Target, an HTH arsR-type domain-containing protein from bacteria: MKSLLHPSLDTITVEQVLYALSEPTRLAIFKQLYACQQERNCSFFSDLGQKNNLSHHFKILRESGIIHVRIEGRQRFISLRQAELDKKFSGLLIAIYKNS

Starting nanobody, numbered sequentially along the chain: QVQLQESGGGLVQPGSSLRLSCAASGFTDDDGDMHWVRQAPGKGPEWVSIIDEEGHSTNYATSVKGRFSISRDNPSKTLYLQMNSLRPEDSAVYYCARGLVFGDDSSNVLDEFDYRGQGTQVTVSS

Computed backbone of the complex, before any changes:
Amino acid sequence: MKSLLHPSLDTITVEQVLYALSEPTRLAIFKQLYACQQERNCSFFSDLGQKNNLSHHFKILRESGIIHVRIEGRQRFISLRQAELDKKFSGLLIAIYKNS
Amino acid sequence: QVQLQESGGGLVQPGSSLRLSCAASGFTDDDGDMHWVRQAPGKGPEWVSIIDEEGHSTNYATSVKGRFSISRDNPSKTLYLQMNSLRPEDSAVYYCARGLVFGDDSSNVLDEFDYRGQGTQVTVSS
Repeated sequence: MKSLLHPSLDTITVEQVLYALSEPTRLAIFKQLYACQQERNCSFFSDLGQKNNLSHHFKILRESGIIHVRIEGRQRFISLRQAELDKKFSGLLIAIYKNS
Repeated sequence: QVQLQESGGGLVQPGSSLRLSCAASGFTDDDGDMHWVRQAPGKGPEWVSIIDEEGHSTNYATSVKGRFSISRDNPSKTLYLQMNSLRPEDSAVYYCARGLVFGDDSSNVLDEFDYRGQGTQVTVSS
């Protein structure tokens, strides 16, 4: 079974993080994951947009290193790569969360 | 307008192979998961396989694992299902479908998807 590609922490830049979070829907996804502190089925975000738009946003968040995506059966499960990002970018995620 | 159109079905003997195709048109990007779903006469739809937007992650229903292979070619906007070692119980209308699956199971798996095709008939009979 192949898994989705996630960038290694050493390749993630602050520019990529800021780009990923500059869009209102992606920012909302981040804020909900930050607040809930746990993995969620993609349906948790169903009120944030149409499915095709959400797929696009999840791809950008994954490729930018913000989220981890796991496929189980036919469904996607989403979690925040918070511990890794907090190590590399001290204080960045909490600052974005508190000010958005 | 968005369309999905399946082809490649037919009547074959048990043990045969078939390759189904699904042509996608009208989508502005390739970012959606693609699926195959099948429905035998008098039964509910059964999910068969998923492939991610990049073609890297795949998964299969237990009933077809090891015999079926999903693939996609994003430049041509085409989804494929290679079906090997076909059995009579594989006889069904096969649909391609696109979209996230939220997991609030309706009684009909096909209703979980934003888009689906009209289907192509596969019949495996001696």

All structures and effects on binding described here are computed predictions, not measurements.

## Variant 1: D114Y

The predicted outcome of D114Y is a large loss of affinity relative to the starting design. In CDR3, D114 rests against target K51, whereas the tyrosine variant cannot be placed on the target with confidence. A small acid probably suits the neighboring lysine better than a bulky, neutral ring does. The starting design remains the incumbent.

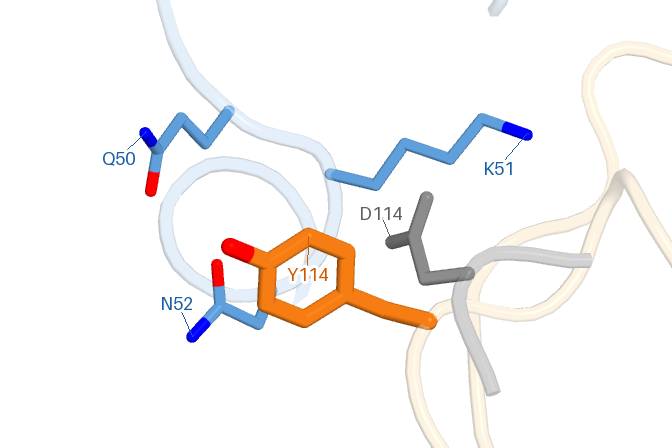
D114Y beside target Q50, K51 and N52, with the old side chain in gray, the new one in orange and target residues in blue. The close-ups each come from a single predicted structure, whose polar contacts are dashed; some don't hold up in repeat predictions, and the text doesn't count them.

## Variant 2: H56D

Introducing H56D gives tighter predicted binding. This CDR2 position lies against target L5 both before and after the mutation, but nearby binder E54 moves its salt bridge from target R62 to K59. That rearrangement may contribute, as may the added negative charge on a binder facing many basic residues. H56D is carried forward.

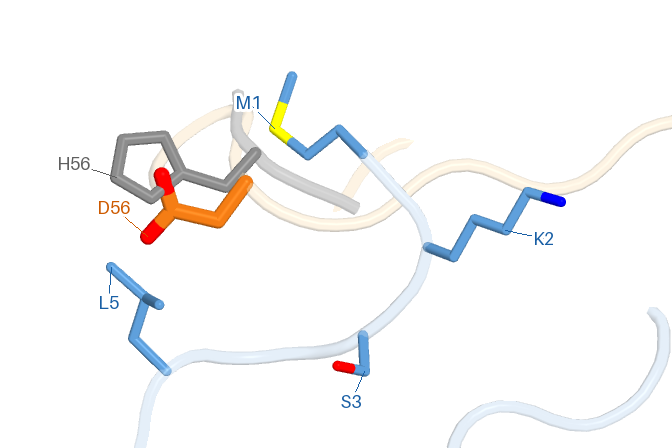
H56D with target M1, K2, S3 and L5.

## Variant 3: V101I

V101I is predicted to disfavor complex formation. In CDR3, V101 contacts target R74 and Q75, while isoleucine keeps only R74. That arginine also loses its contact with binder I50 and its salt bridge with binder E112, which pairs with target K51 instead. One extra carbon appears sufficient to disturb the fit around the arginine, and valine is retained.

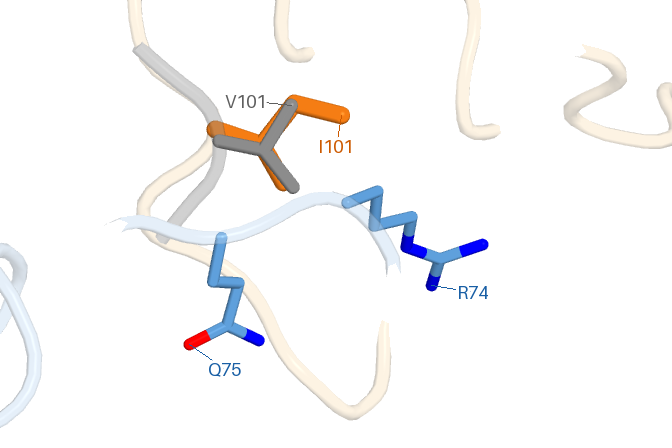
V101I with target R74 and Q75.

## Variant 4: L100E

Comparing L100E with the incumbent gives the incumbent a large advantage in predicted binding. L100 in CDR3 nestles among target C42, K51, L54, S55, F58 and R76, and its backbone hydrogen-bonds to K51. With glutamate, no reliable complex emerges. The likely cost is replacing a hydrophobic side chain with a charge in a partly nonpolar site.

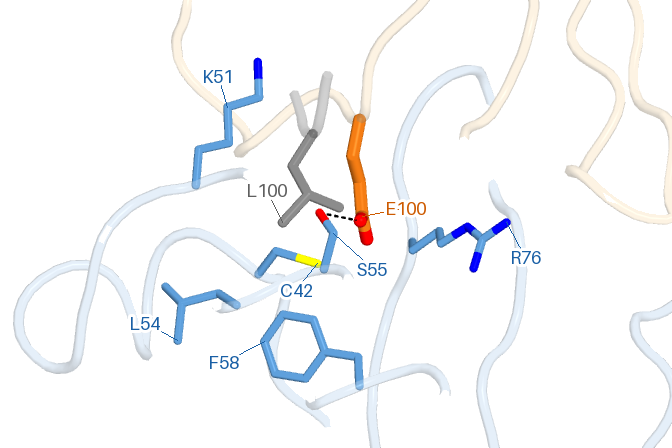
L100E among target C42, K51, L54, S55, F58 and R76.

## Variant 5: V101Y

Were the binder to take on V101Y, the expected result would be a large loss of binding. Valine fits against target R74 and Q75, but tyrosine leaves the binding mode uncertain. Together with V101I, this suggests that space is limited at this CDR3 position, since the larger replacement carries the larger penalty.

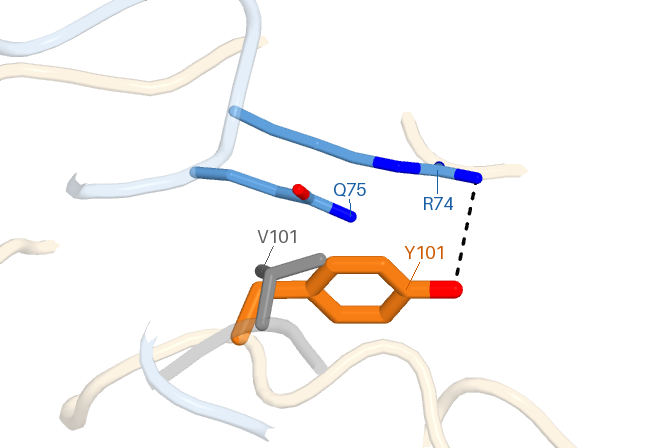
V101Y beside target R74 and Q75.

## Variant 6: I50Q

For I50Q, the prediction is a steep drop in affinity. In the incumbent, I50 of CDR2 lies against target I71 and R74. The glutamine variant has no dependable placement from which to read new contacts. Its polar amide is plausibly a poor substitute for a branched hydrocarbon next to an isoleucine and the aliphatic part of an arginine.

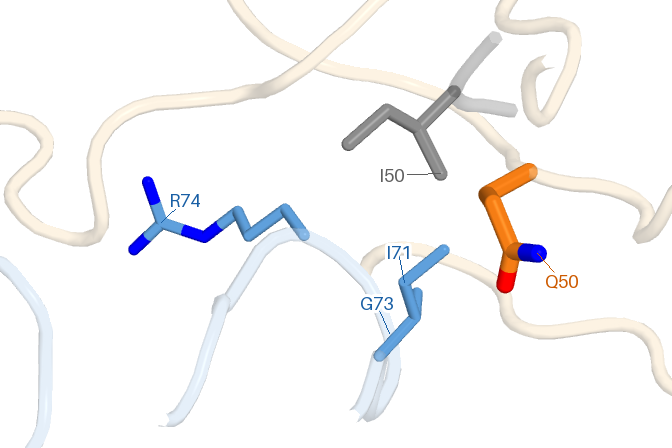
I50Q with target I71, G73 and R74.

## Variant 7: G103N

With G103N introduced, modelled binding becomes tighter. Glycine and asparagine alike only graze target Q75, and the new contacts arise in the flanking CDR3 residues. The backbones of binder V101 and F102 gain hydrogen bonds to target Q75, and that of binder D104 gains one to target R74. Asparagine may therefore favor a loop shape that presents the backbone to the target. The incumbent becomes H56D/G103N.

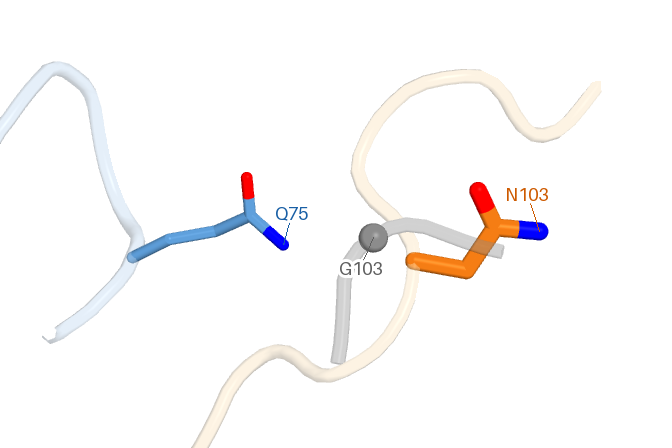
G103N beside target Q75.

## Variant 8: F102V

F102V is expected to make complex formation less favorable. The phenylalanine in CDR3 spans target C42, S43, S46 and K51. Valine keeps the backbone hydrogen bond to target Q75 but no longer reaches C42 or S46, and binder V101 loses its own backbone bond to Q75. A new salt bridge between binder D114 and target K51 apparently does not make up for the smaller covered surface, so phenylalanine stays.

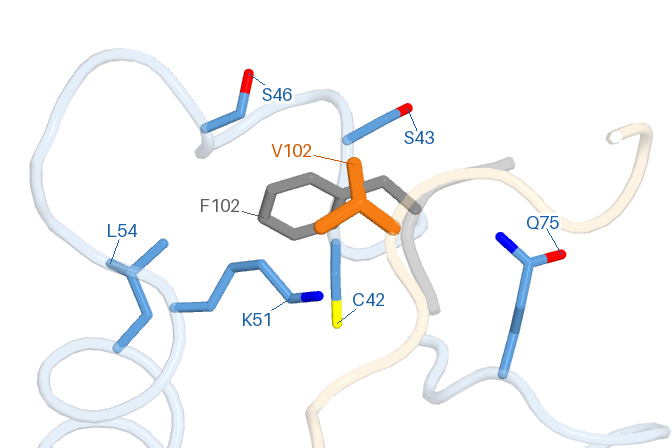
F102V with target C42, S43, S46, K51, L54 and Q75.

## Variant 9: D104E

Set against the incumbent, D104E falls far behind in computed binding. D104 in CDR3 sits against target R74 and Q75, with a backbone hydrogen bond to R74. Glutamate yields no trustworthy arrangement of the complex. Because the charge is unchanged, the extra length of the side chain is the more likely problem.

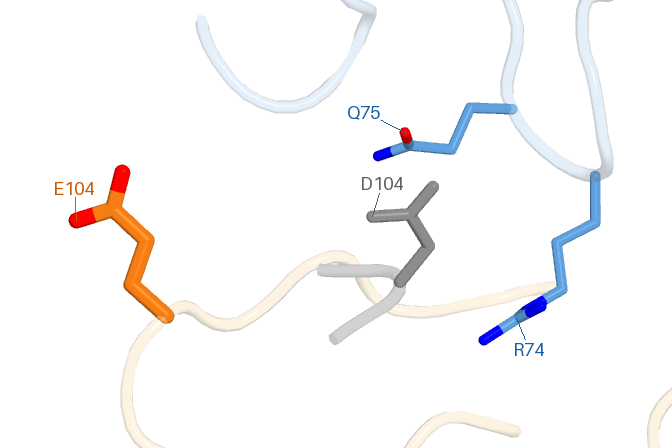
D104E, overlaid on the earlier design's pose, with target R74 and Q75.

## Variant 10: D104W

Adopting D104W would bring a large predicted loss of binding. Tryptophan preserves the backbone hydrogen bond to target R74 and the contact with Q75, but no longer packs against R74. Binder E112 switches its salt bridge from target R74 to K51, and binder S57 loses contact with target L4. As with glutamate, a larger side chain seems to fit this part of the loop poorly.

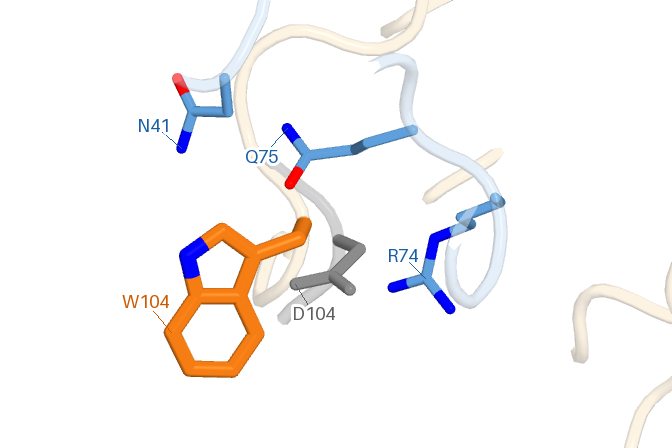
D104W with target N41, R74 and Q75.

## Variant 11: N103I

The computed outcome of N103I is a large fall in affinity. Asparagine makes only marginal contact with target Q75, yet the isoleucine variant cannot be positioned reliably, so direct contacts do not explain the result. One possibility is that CDR3 needs a backbone conformation that glycine and asparagine adopt readily and β-branched isoleucine resists.

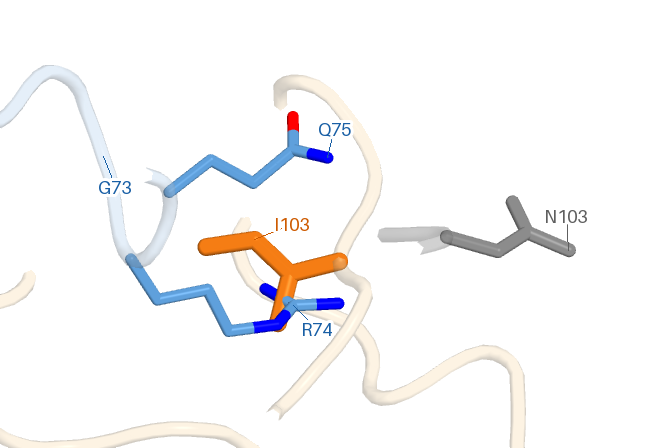
N103I, overlaid on the earlier design's pose, with target G73, R74 and Q75.

## Variant 12: S57V

Introducing S57V leads to much tighter predicted binding. In CDR2, serine hydrogen-bonds to the backbone of target K2 and touches S3 and L4. Valine gives up the hydrogen bond, keeps both other contacts and also reaches target I71. Elsewhere, binder Y115 gains a hydrogen bond to target N52, while binder I50 and D56 lose contact with target I71 and L5, respectively.

A compact hydrophobic group between target L4 and I71 appears to be worth more than the polar bond it replaces. The incumbent becomes H56D/S57V/G103N.

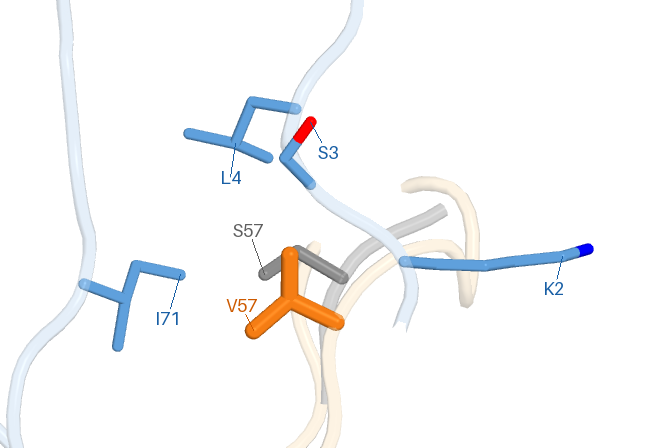
S57V with target K2, S3, L4 and I71.

## Variant 13: Y115L

Y115L is predicted to leave complex formation essentially unaffected. The CDR3 tyrosine hydrogen-bonds to target N52, whereas leucine has no persistent contact with the target. That bond thus seems to contribute little, which also makes it an unlikely source of the gain from S57V. The incumbent keeps tyrosine.

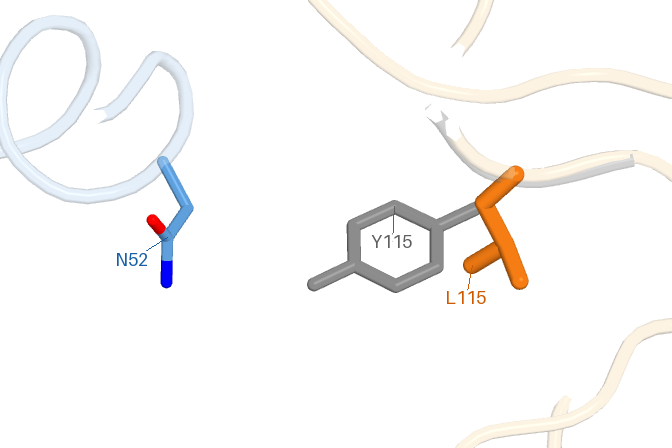
Y115L beside target N52.

## Variant 14: D104S

D104S and the incumbent are roughly tied in modelled binding. Serine retains the backbone hydrogen bond to target R74 and the contact with Q75, and trades packing against R74 for a hydrogen bond to Q75. A negative charge appears dispensable here when the side chain is small and polar. The mutation is not carried forward.

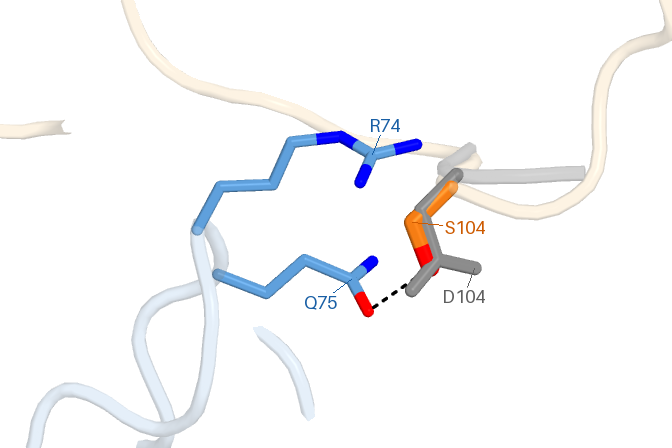
D104S with target R74 and Q75.

## Variant 15: D104N

Were the binder to carry D104N, predicted binding would be about the same. Asparagine, close to aspartate in size and shape, keeps its contacts with target R74 and Q75 and adds a hydrogen bond to Q75, with no evident net benefit. The substitutions at this position together point to size mattering more than charge. Aspartate is retained.

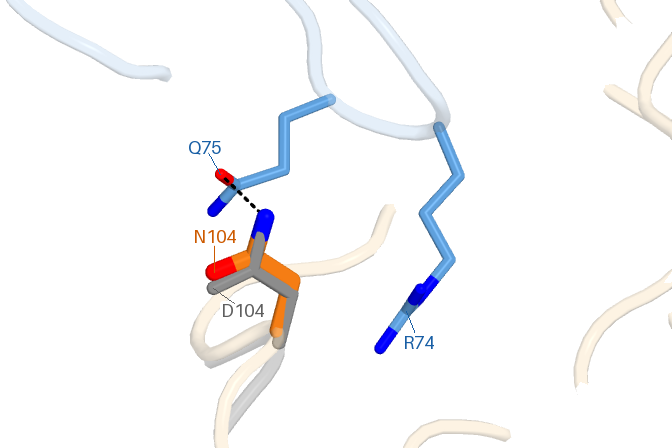
D104N beside target R74 and Q75.

## Variant 16: L100E

For L100E, now made on H56D/S57V/G103N, the predicted outcome is a loss of affinity. Leucine here contacts target C42, K51, F58 and R76, with a backbone hydrogen bond to K51. Glutamate instead forms a hydrogen bond to target S55 and a salt bridge with R76, abandoning C42, K51 and F58. Among other shifts, binder F102 gains contacts with target S43 and L54, and binder D31 loses its hydrogen bond to target H56.

The penalty is milder than on the earlier background, but the new polar contacts still seem unable to replace leucine's packing.

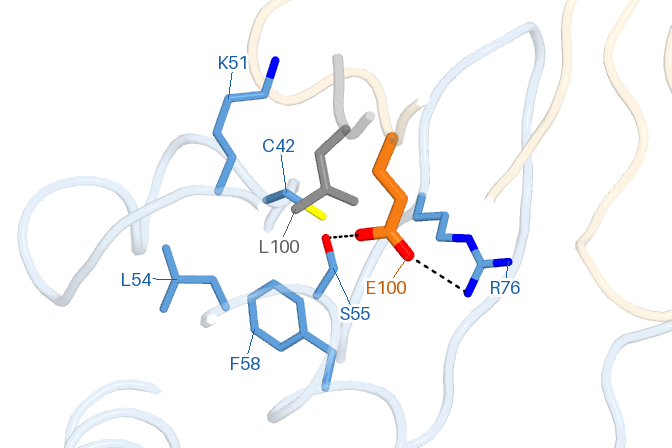
L100E with target C42, K51, L54, S55, F58 and R76.

## Variant 17: E112Y

E112Y is computed to disfavor complex formation. E112 in CDR3 hydrogen-bonds to target K51 through its backbone and forms a salt bridge with target R74. Tyrosine preserves only the backbone bond. Loss of the charge pair is the simplest explanation, and the same bridge is missing in the weaker predicted complexes of V101I and D104W.

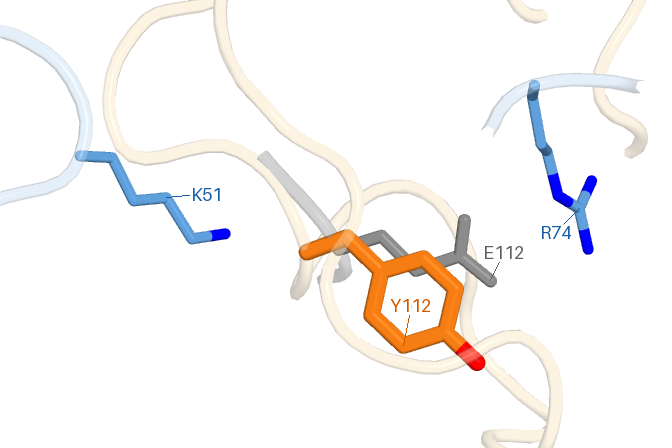
E112Y with target K51 and R74.

## Variant 18: H35Q

Between H35Q and the incumbent, predicted binding strongly favors the incumbent. At this CDR1 position, both histidine and glutamine merely brush target R74, and the only contact lost is between binder L100 and target R76. These changes do not account for so large an effect. The histidine may help support CDR3 from within the binder.

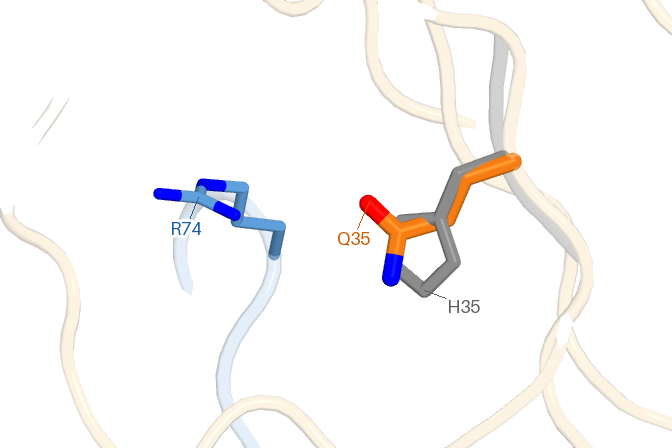
H35Q beside target R74.

## Variant 19: V57Y

Taking on V57Y would cause a large loss of modelled binding. Tyrosine keeps valine's contacts with target S3, L4 and I71, extends to M1 and hydrogen-bonds to the backbone of I71. Binder D56, L100 and D114 also gain contacts, but binder N59 loses its hydrogen bond to the backbone of target G73. The ring may push CDR2 out of its preferred seating, so that additional contacts do not amount to a better fit. Valine is retained.

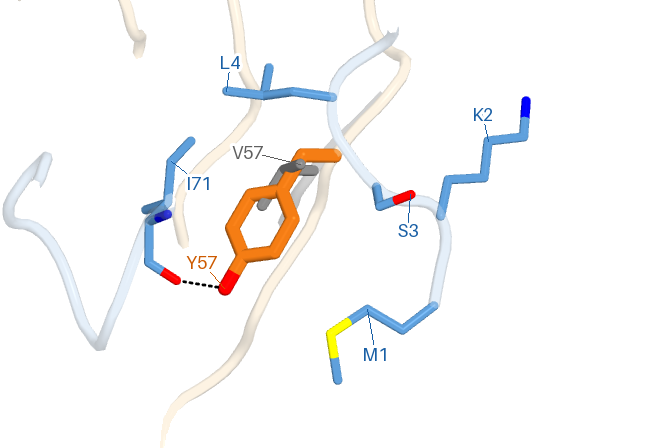
V57Y with target M1, K2, S3, L4 and I71.

## Final design

The best design overall is H56D/S57V/G103N, which has a confidently modelled interface and far better predicted binding than the start.

Final sequence: QVQLQESGGGLVQPGSSLRLSCAASGFTDDDGDMHWVRQAPGKGPEWVSIIDEEGDVTNYATSVKGRFSISRDNPSKTLYLQMNSLRPEDSAVYYCARGLVFNDDSSNVLDEFDYRGQGTQVTVSS

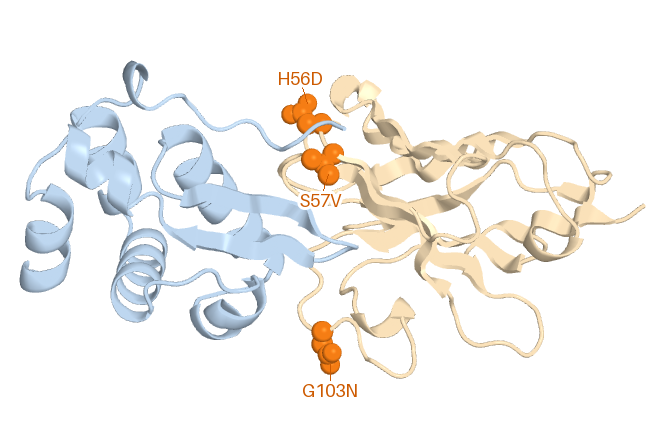
The whole final complex, with the target in pale blue, the binder in pale orange and the side chains of H56D/S57V/G103N as orange spheres.

## What the target favors

The predictions favor hydrophobic side chains of well-matched size in two regions. In CDR3, binder L100 and F102 cover the target surface around C42, S43, S46, K51 and F58, where leucine is preferred to an acid at 100 and an aromatic ring to valine at 102. In CDR2, a compact valine at 57 suits target L4 and I71.

Target R74 is a further focus, surrounded by binder W47, I50, V101 and D104 and paired with E112. Here the predictions favor a nonpolar residue at 50, valine at 101, a short polar residue at 104 and an acid at 112. Asparagine at 103 and histidine at 35 are also preferred despite little direct contact, possibly because they shape CDR3.

Binder D31, D33, E53 and E54 form salt bridges with the basic target residues K59, R62 and R76, although no variant tests them individually. Aspartate is favored over histidine at binder position 56 and over tyrosine at 114, while position 115 tolerates leucine.

The changes to avoid, according to the predictions, are added bulk at binder positions 101 and 104, tyrosine at 57, isoleucine at 103, polar replacements at 50 and 100, a small side chain at 102 and removal of the acid that pairs with target R74.